Student: Let's work through an antibody aimed at a DUF2283 domain-containing protein from bacteria. What is this target?
Target: MKKVLYSKPYSYLVIEKDQDLYLTYFTGGPVEIDICVKLTKDKKSVIDKEGEVSITKIIEALKSDRNEMLSRRVTPSVRP
Starting antibody Fv, VH then VL: VH: EVKLQESGGGLVQPGGSLKLSCATSGFTFSNYEMYWVRQTPEKRLEWVAYINLNGNDKYYPDTVKGRFTISRDNAKNTLYLQMSRLKSEDTAMYYCARGDWRVGMDYWGQGTTVTVSS VL: DIVLTQSPSSLSASLGDTITITCHASQNIYTSLSWYQQKPGNIPKLLIYKASNLFTGVPSRFSGSGSGTGFTLTISSLQPEDIATYYCQQMINGVYTFGGGTKLEIK

Predicted complex (target, then binder):
């Protein structure tokens, strides 16, 4: 069962699936593609505590750490 | 199959009010943003309202702000547009559209016509 | 408020041509631009999102490019079913604006 928790047009989507959170966002670049990552337990806790405002910080961290992004990337992206 | 169907259009006097409905089926309504967009007789497209998944965020252009209210009933899979203080410039075909965060307005209804004329 | 200016307002071309339509934004909108097609008597349909991404089912002869303030829709190998009006649309900070449209005719 999938539930969309947060959605911001042209920015990001957060889906809960089987009690895990998946964040999809646009990479920024000459060709905009979207990347879906499975969030860690600590990032899930941050979102639970701080709400939607924390999502942009999580995205910026993923954009600045390619190895972390690649280790968590899910293909195909989780969709609603 | 994704379906959107507007209703509630008609002829109304300047200063009048009208409430449009958009019945949806074929998708999980509460997982999608929704929009109202109108097309004038001159064929210009104008966005008139946005509402997020649960209805706590609503946006309007200045041309309708304070006069139009978008709302949704997720239990009934229905989107609404309450229009008040209508002007002749509000005459248009009104479409509802489903919003996908990634792609934008991916499915549109067939529209309902609003004519504001004295 | 952001103004989108489309050029040309109308265009006549031959089957098999490659044509371009431009959309200029009065402010930086990054890549937050979409293109819609409206065939005569029909509702608008999404073609391209985020400046350059083809929507599902859109033929590969359509392409989009640009960022910042200048954007282009290109249709190669023009087909009869491409007779339509094309609209650009931007969104930034919760404001959505459409261009004035470009009417494409096949001569």
């Amino acid at each position: 069962m999938k539930k969309v928790l947060y959605s911001k047009p042209y920015s990001y989507l957060v889906i809960e699936k089987d009690q895990d959170l998946y964040l999809t966002y646009f990479t920024g670049g000459p060709v905009e593609i979207d990347i879906c990552v499975k969030l860690t337990k600590d990032k899930k806790s941050v979102i639970d505590k701080e709400g939607e405002v924390s999502i942009t910080k999580i995205i910026e961290a993923l954009k600045s750490d390619r190895n972390e992004m690649l280790s968590r990337r899910v293909t195909p992206s989780v969709r609603p | 199959e994704v379906k959107l169907q507007e209703s509630g259009g008609g002829l109304v006097q300047p200063g009048g009010s009208l409430k449009l409905s958009c019945a949806t089926s074929g998708f999980t309504f509460s997982n999608y943003e929704m929009y109202w967009v109108r097309q004038t007789p001159e064929k210009r497209l104008e966005w008139v309202a946005y509402i997020n998944l649960n209805g706590n965020d609503k946006y309007y252009p200045d041309t309708v702000k304070g006069r139009f209210t978008i709302s949704r009933d997720n239990a009934k899979n229905t989107l609404y547009l309450q229009m008040s203080r209508l002007k002749s410039e509000d005459t248009a075909m009104y479409y509802c559209a489903r919003g996908d965060w990634r792609v934008g307005m991916d499915y549109w209804g067939q529209g309902t016509t609003v004519t504001v004329s004295s | 408020d952001i103004v989108l200016t489309q050029s040309p307002s109308s265009l006549s071309a031959s089957l098999g041509d490659t044509i371009t339509i431009t959309c200029h934004a009065s402010q930086n909108i990054y890549t937050s631009l979409s293109w819609y097609q409206q065939k005569p008597g029909n509702i608008p349909k999404l073609l391209i999102y985020k400046a350059s991404n083809l929507f599902t089912g859109v033929p590969s002869r359509f392409s989009g490019s640009g960022s910042g303030t200048g954007f282009t829709l290109t249709i190669s190998s023009l087909q009869p079913e491409d007779i339509a009006t094309y609209y650009c649309q931007q969104m930034i900070n919760g404001v959505y604006t459409f261009g004035g449209g470009t009417k494409l005719e096949i001569k």

Tutor: It belongs to a family named only as a "domain of unknown function", so we reason from its surface. The site is mostly strands and the loops joining them. The strand stretches K2 to S7 and S11 to L13 contribute, as do T24 to F26 and D34. The loops bring P9 and Y10, P30 to E32, and R79 and P80 near the end of the chain. So there are greasy and aromatic patches, with charges of both signs around them.

Student: How does the starting antibody sit on it?

Tutor: VH W101, in CDR-H3, lies across target Y10 to L13, T24 to F26 and D34, and its backbone is H-bonded to the backbone of Y10. Next to it, VH R102 packs on target F26, D34 and R79. In CDR-H1 and CDR-H2, VH N31 and L53 touch target V4, E33 H-bonds to S7, Y50 meets P9 and Y32 meets P80. On the light side, VL K50 forms a salt bridge with target E32, and several CDR-L1 residues sit around Y10 and E32. Every structure and every binding result we discuss is a computer prediction; nothing here was measured. Numbering runs straight along each chain, not by an antibody scheme.

Student: The first candidate changes CDR-H3. Could VH G104→E improve binding to the target?

Tutor: No, it is predicted to weaken binding, and by a lot, so the reference stays as it is. G104 has only slight contact with target Y10. With E104, the model no longer settles on a dependable placement of the antibody. Glycine has no side chain, so a likely reason is that this spot cannot take a bulky, charged one.

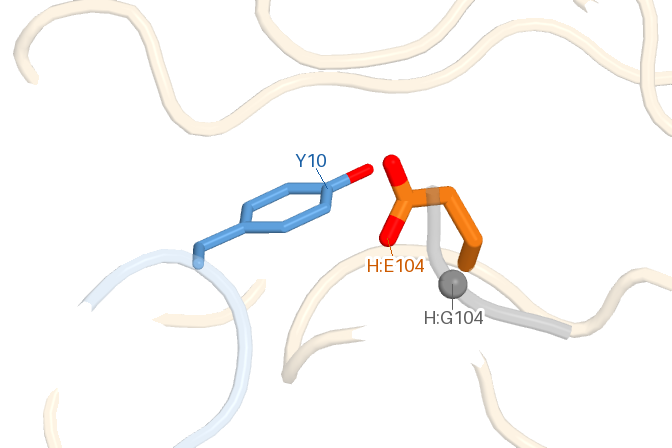
Close-up of VH G104→E laid onto the earlier pose, with the old side chain in gray, the new one in orange and target Y10 in blue. Dashes in these pictures mark polar contacts in a single prediction; the discussion ignores those that don't recur across predictions.

Student: Now CDR-L2. What consequence does VL N53→D have for binding?

Tutor: Binding becomes much weaker in the prediction, and the reference is kept. N53 lightly touches target E32. D53 is nearly the same size but negatively charged, and again no trustworthy pose comes out. Repulsion between D53 and the acidic E32 is the probable cause.

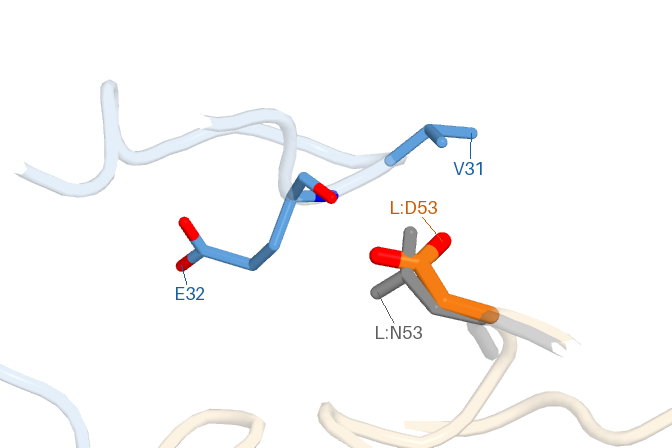
Close-up of VL N53→D laid onto the earlier pose, with target V31 and E32.

Student: Next is CDR-L3. Is the VL I92→K variant predicted to bind more strongly?

Tutor: Yes, it appears to bind more strongly, so K92 is carried forward in a new reference. The contacts don't explain why. Neither I92 nor K92 holds a steady contact with the target. Elsewhere, VL Y49 now packs on target Y10, while VH W101 loses its packing on Y10 and VL S34 loses an H-bond to it. That is a reshuffle around one tyrosine, not a clear gain.

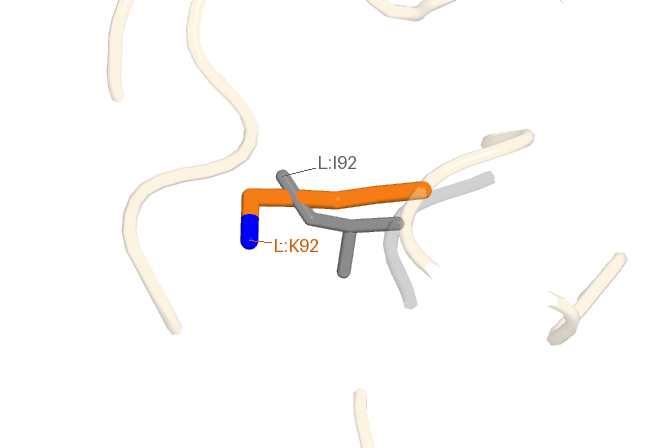
Close-up of VL I92→K, with no target residue near enough to be drawn.

Student: What would you expect if VL L33→F, in CDR-L1, were added to that reference?

Tutor: Expect weaker binding, likely; the reference does not change. L33 and F33 both merely graze target Y10, so the larger ring gains nothing directly. VL S34 regains its H-bond to Y10, but three contacts disappear: VH Y32 on P80, VL T31 on E32, and the H-bond from VL N53's side chain to the backbone of E32. The extra bulk may be disturbing its neighbors.

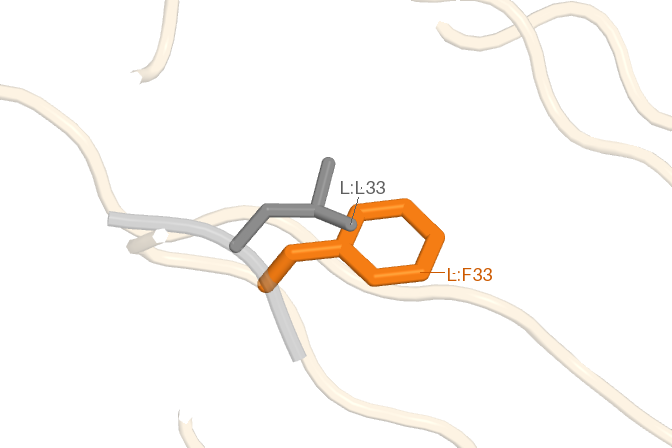
Close-up of VL L33→F, with no target residue near enough to be drawn.

Student: VH Y32 in CDR-H1 packs on target P80. Should I expect Y32→R to boost binding?

Tutor: No, expect no real change. The prediction is about level, so the reference keeps its tyrosine. R32 has no steady contact with the target, so the packing on P80 is lost. Since little else follows, that contact is probably worth only a modest amount.

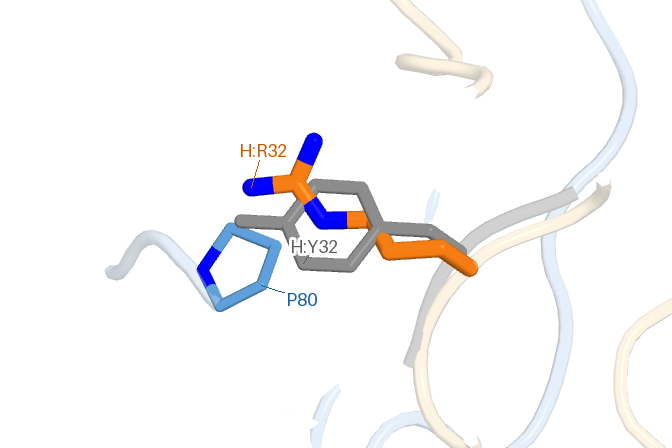
Close-up of VH Y32→R, with target P80.

Student: Back in CDR-H3, VH R102 sits near both target D34 and target R79. Will R102→D let the antibody engage the target more strongly?

Tutor: No, far less strongly by prediction, and the reference stands. R102 packs on target F26 and D34, despite having the like-charged R79 close by. With D102 the model finds no dependable pose. One plausible reason is charge: a positive chain suits D34, whereas a negative one would be repelled by it.

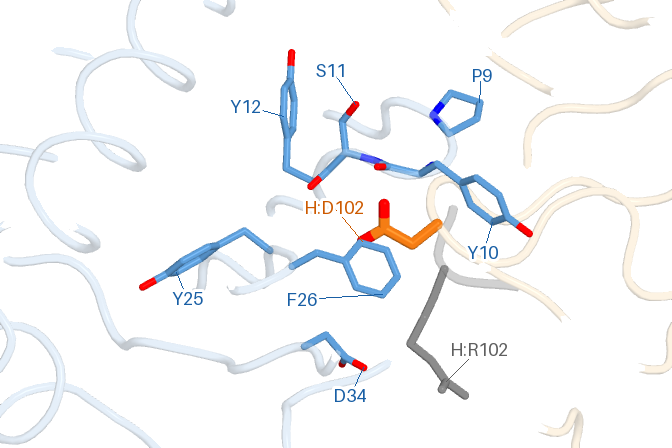
Close-up of VH R102→D laid onto the earlier pose, with target P9, Y10, S11, Y12, Y25, F26 and D34.

Student: Returning to VH Y32, could a small side chain, Y32→S, improve binding?

Tutor: No, the prediction is for weaker binding, and the reference is unchanged. S32, like R32 before it, has no steady contact with the target, so P80 is again left uncovered. This time more goes with it: VH R102 no longer packs on D34, and VL N53 loses its H-bond to the backbone of E32. Losing P80 alone therefore can't account for the drop, because arginine lost it too and came out level. Serine's small size may matter, but that is a guess.

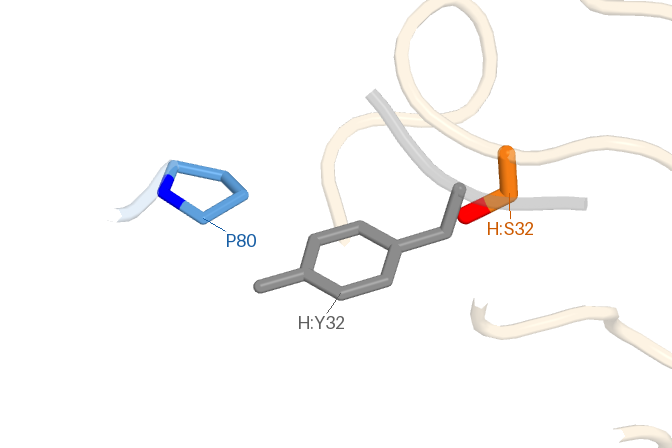
Close-up of VH Y32→S, with target P80.

Student: VL S32, in CDR-L1, packs on target Y10. What does S32→W do to binding?

Tutor: Binding becomes weaker, according to the model, so S32 stays in the reference. W32 still packs on Y10, and VL S34 gains an H-bond to that residue. Against this, VL Y49 loses its packing on Y10, and VL T31 and N53 both lose their contacts with E32. A side chain this large probably crowds the surrounding light-chain residues.

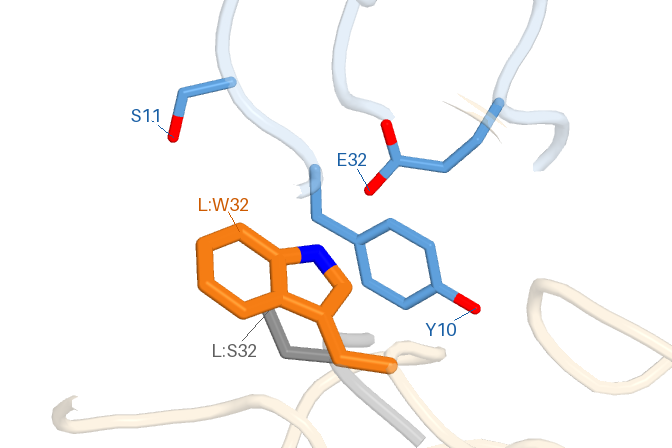
Close-up of VL S32→W, with target Y10, S11 and E32.

Student: At the end of CDR-H1, VH Y35 just reaches target P9. Is the Y35→W variant predicted to bind more strongly?

Tutor: No, it appears to bind more weakly, and the reference is retained. The local change looks good, since W35 packs properly on P9. But VL T31 and N53 both lose their contacts with E32, across on the light side. The larger ring may shift how the antibody sits, so one better contact costs others.

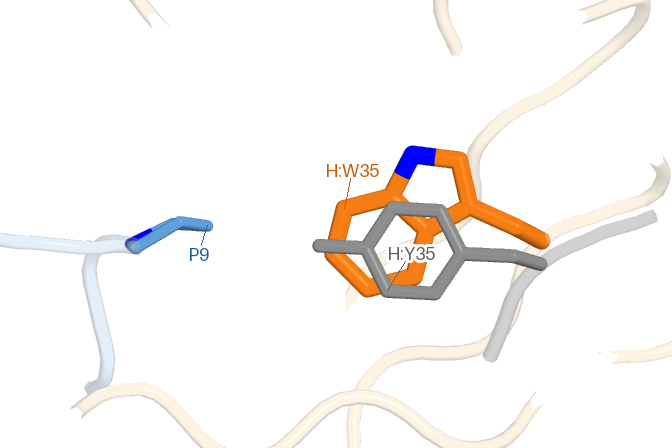
Close-up of VH Y35→W, with target P9.

Student: VH N31, also in CDR-H1, packs on target V4 and H-bonds to its backbone. What would you expect from N31→D?

Tutor: Expect weaker binding, probably; the reference holds. D31 keeps both the packing on V4 and the H-bond to its backbone, so the local contacts don't explain the drop. The losses are elsewhere: VH Y32 on P80, VH R102 on D34, and the VL N53 H-bond to the backbone of E32. The added negative charge is the obvious difference, but how it leads to those losses isn't clear.

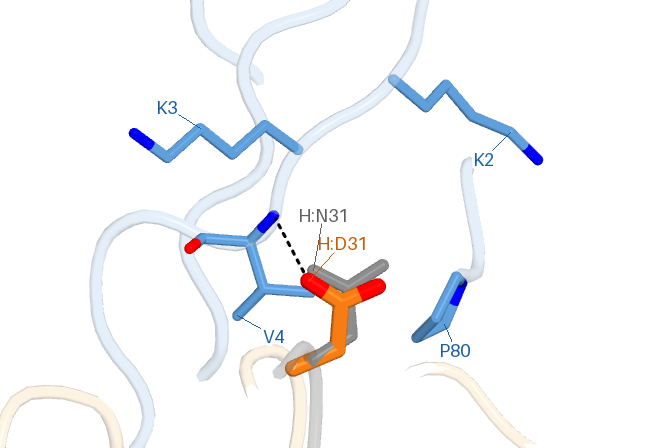
Close-up of VH N31→D, with target K2, K3, V4 and P80.

Student: Aspartate at VH R102 brought in a negative charge. Should I expect the neutral R102→N to boost binding?

Tutor: No, expect a steep decline, with the reference left alone. N102 is polar and uncharged, yet the model again gives no reliable pose. Repulsion from D34 can't be the whole story, then. What aspartate and asparagine share is that both are shorter than arginine and lack its positive charge.

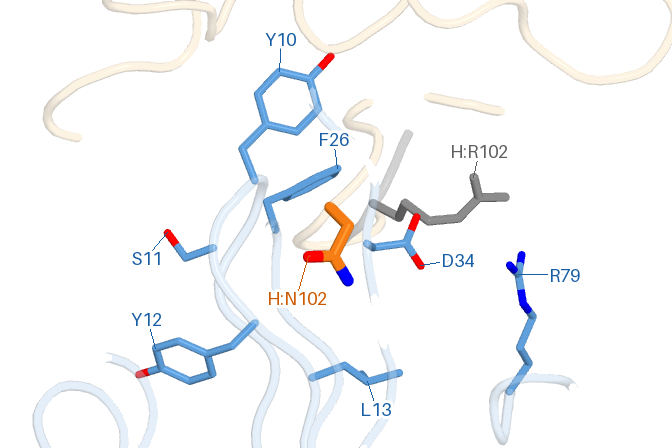
Close-up of VH R102→N laid onto the earlier pose, with target Y10, S11, Y12, L13, F26, D34 and R79.

Student: VH L53, in CDR-H2, packs on target V4 and S7. Will L53→I let the antibody engage the target more strongly?

Tutor: Yes, more strongly by prediction, and I53 joins K92 in the new reference. Isoleucine has the same number of atoms as leucine but branches closer to the backbone. I53 keeps V4 and exchanges the polar S7 for the greasy L5. Hydrophobic against hydrophobic is a sensible match, and probably part of the gain.

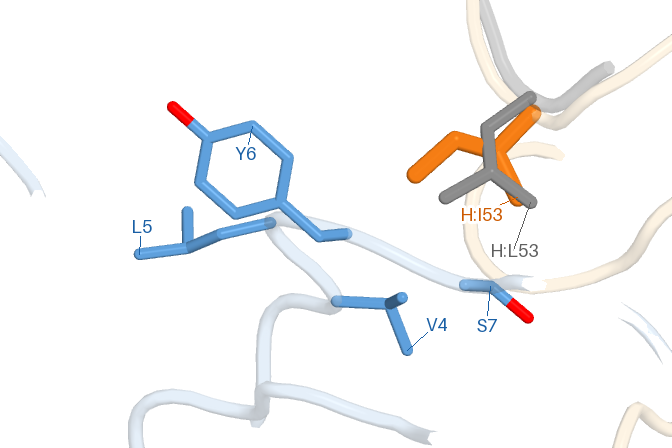
Close-up of VH L53→I, with target V4, L5, Y6 and S7.

Student: One more at VH R102. It packs on target F26, so could a greasy R102→I improve binding?

Tutor: No, binding is predicted to be far weaker, so the reference keeps arginine. In this reference R102 packs on F26, D34 and R79; with I102, confidence in the pose is gone. Isoleucine could suit F26, but it offers nothing to D34's charge. All three replacements lack arginine's length and positive charge, and all three fare very badly in the model.

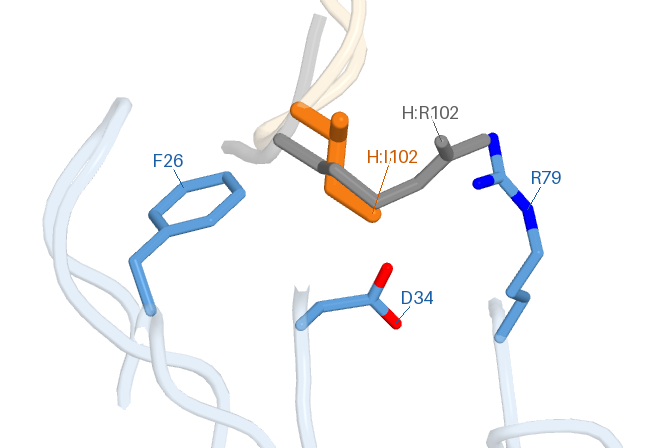
Close-up of VH R102→I, with target F26, D34 and R79.

Student: VL K50, in CDR-L2, has the salt bridge with target E32. What consequence does K50→R have, given that the charge is kept?

Tutor: Binding becomes weaker in the prediction, and the reference keeps lysine. R50 still packs on Y10 and F26, but it loses the salt bridge to E32, the packing there and the H-bond from its own backbone to Y10. VL T31 also lets go of E32, and VH W101 loses Y25. Positive charge alone is evidently not enough; arginine's bulkier head group may fit less well here.

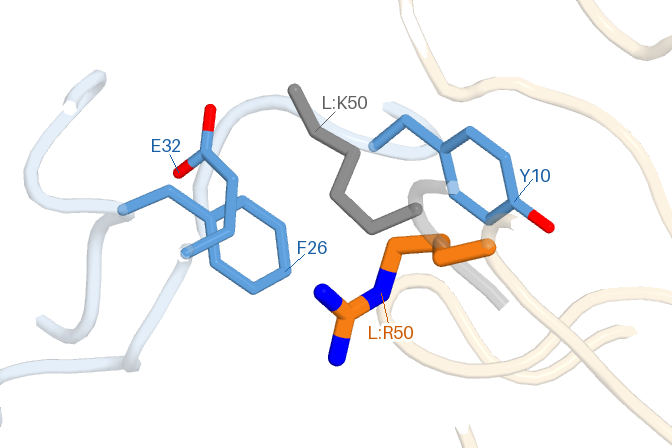
Close-up of VL K50→R, with target Y10, F26 and E32.

Student: Tryptophan was too much at VL S32. Is the S32→G variant predicted to bind more strongly?

Tutor: No, it appears to bind much more weakly, so serine remains in the reference. G32 has no side chain and loses the packing on Y10. VL T31's H-bond to E32 and the H-bond from VL K50's backbone to Y10 go too, while VL M91 gains packing on P9. Perhaps glycine's flexibility loosens the loop. Between the two results, a small side chain looks preferable to a very large one or none.

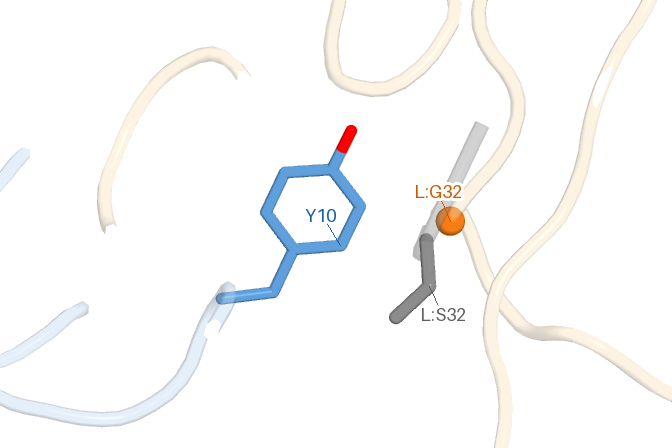
Close-up of VL S32→G, with target Y10.

Student: And VL Y30→K, in CDR-L1? What would you expect there?

Tutor: Expect stronger binding, probably, and K30 is carried forward. As with I92→K, neither the old nor the new side chain holds a steady contact with the target. In CDR-L3, VL N93 now packs on target K8 and VL Y96 on P9. Those gains fit the result, but the contacts don't show how K30 would bring them about.

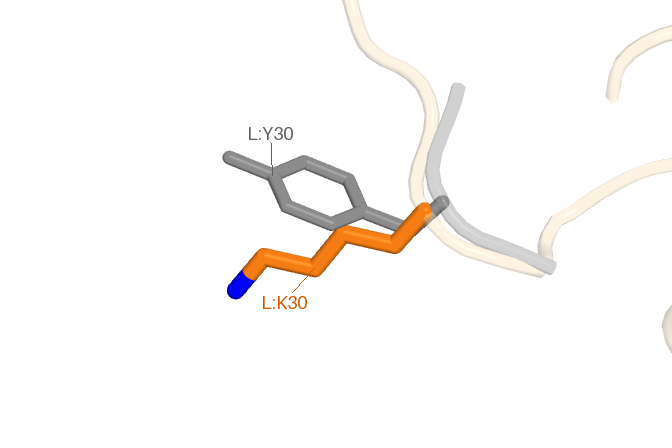
Close-up of VL Y30→K, with no target residue near enough to be drawn.

Student: So which design ends up best overall?

Tutor: The last reference, with VL I92→K, VH L53→I and VL Y30→K together. It is predicted to bind far better than the start, with a confident modelled interface.
Final antibody Fv, VH then VL: VH: EVKLQESGGGLVQPGGSLKLSCATSGFTFSNYEMYWVRQTPEKRLEWVAYININGNDKYYPDTVKGRFTISRDNAKNTLYLQMSRLKSEDTAMYYCARGDWRVGMDYWGQGTTVTVSS VL: DIVLTQSPSSLSASLGDTITITCHASQNIKTSLSWYQQKPGNIPKLLIYKASNLFTGVPSRFSGSGSGTGFTLTISSLQPEDIATYYCQQMKNGVYTFGGGTKLEIK

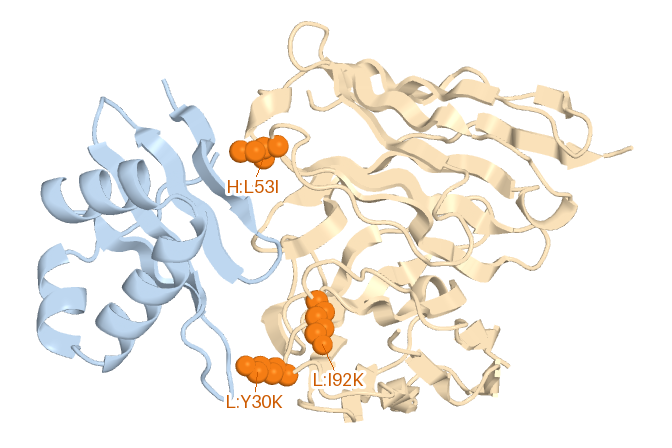
The whole final complex, with the target in pale blue, the antibody in pale orange and the side chains that differ from the start as orange spheres.

Student: What does this target want from a binder, then?

Tutor: The predictions favor a long, positively charged side chain at VH 102, beside F26 and D34; a negative, a neutral polar and a greasy replacement all did very badly. They favor lysine at VL 50, paired with E32, over arginine. Near that same acidic residue, VL 53 should stay asparagine, not aspartate. At VL 32, facing Y10, serine is favored over both tryptophan and glycine.

On the heavy side, VH 53 wants a compact greasy side chain against V4 and L5, with isoleucine ahead of leucine. VH 31 does better as neutral asparagine than as aspartate. VH 32 is more tolerant: arginine matches tyrosine, though serine is worse. VH W101 has the broadest contacts, but it was never varied, so its importance is inferred.

What to avoid is extra bulk where the fit may already be close, as at VH 35 and VL 33, and any side chain at VH 104 as large and charged as glutamate. Lysine at VL 30 and VL 92 is favored, but without a contact that explains it, so treat those two as observations and not rules. Whether any of this holds for real binding is still unknown.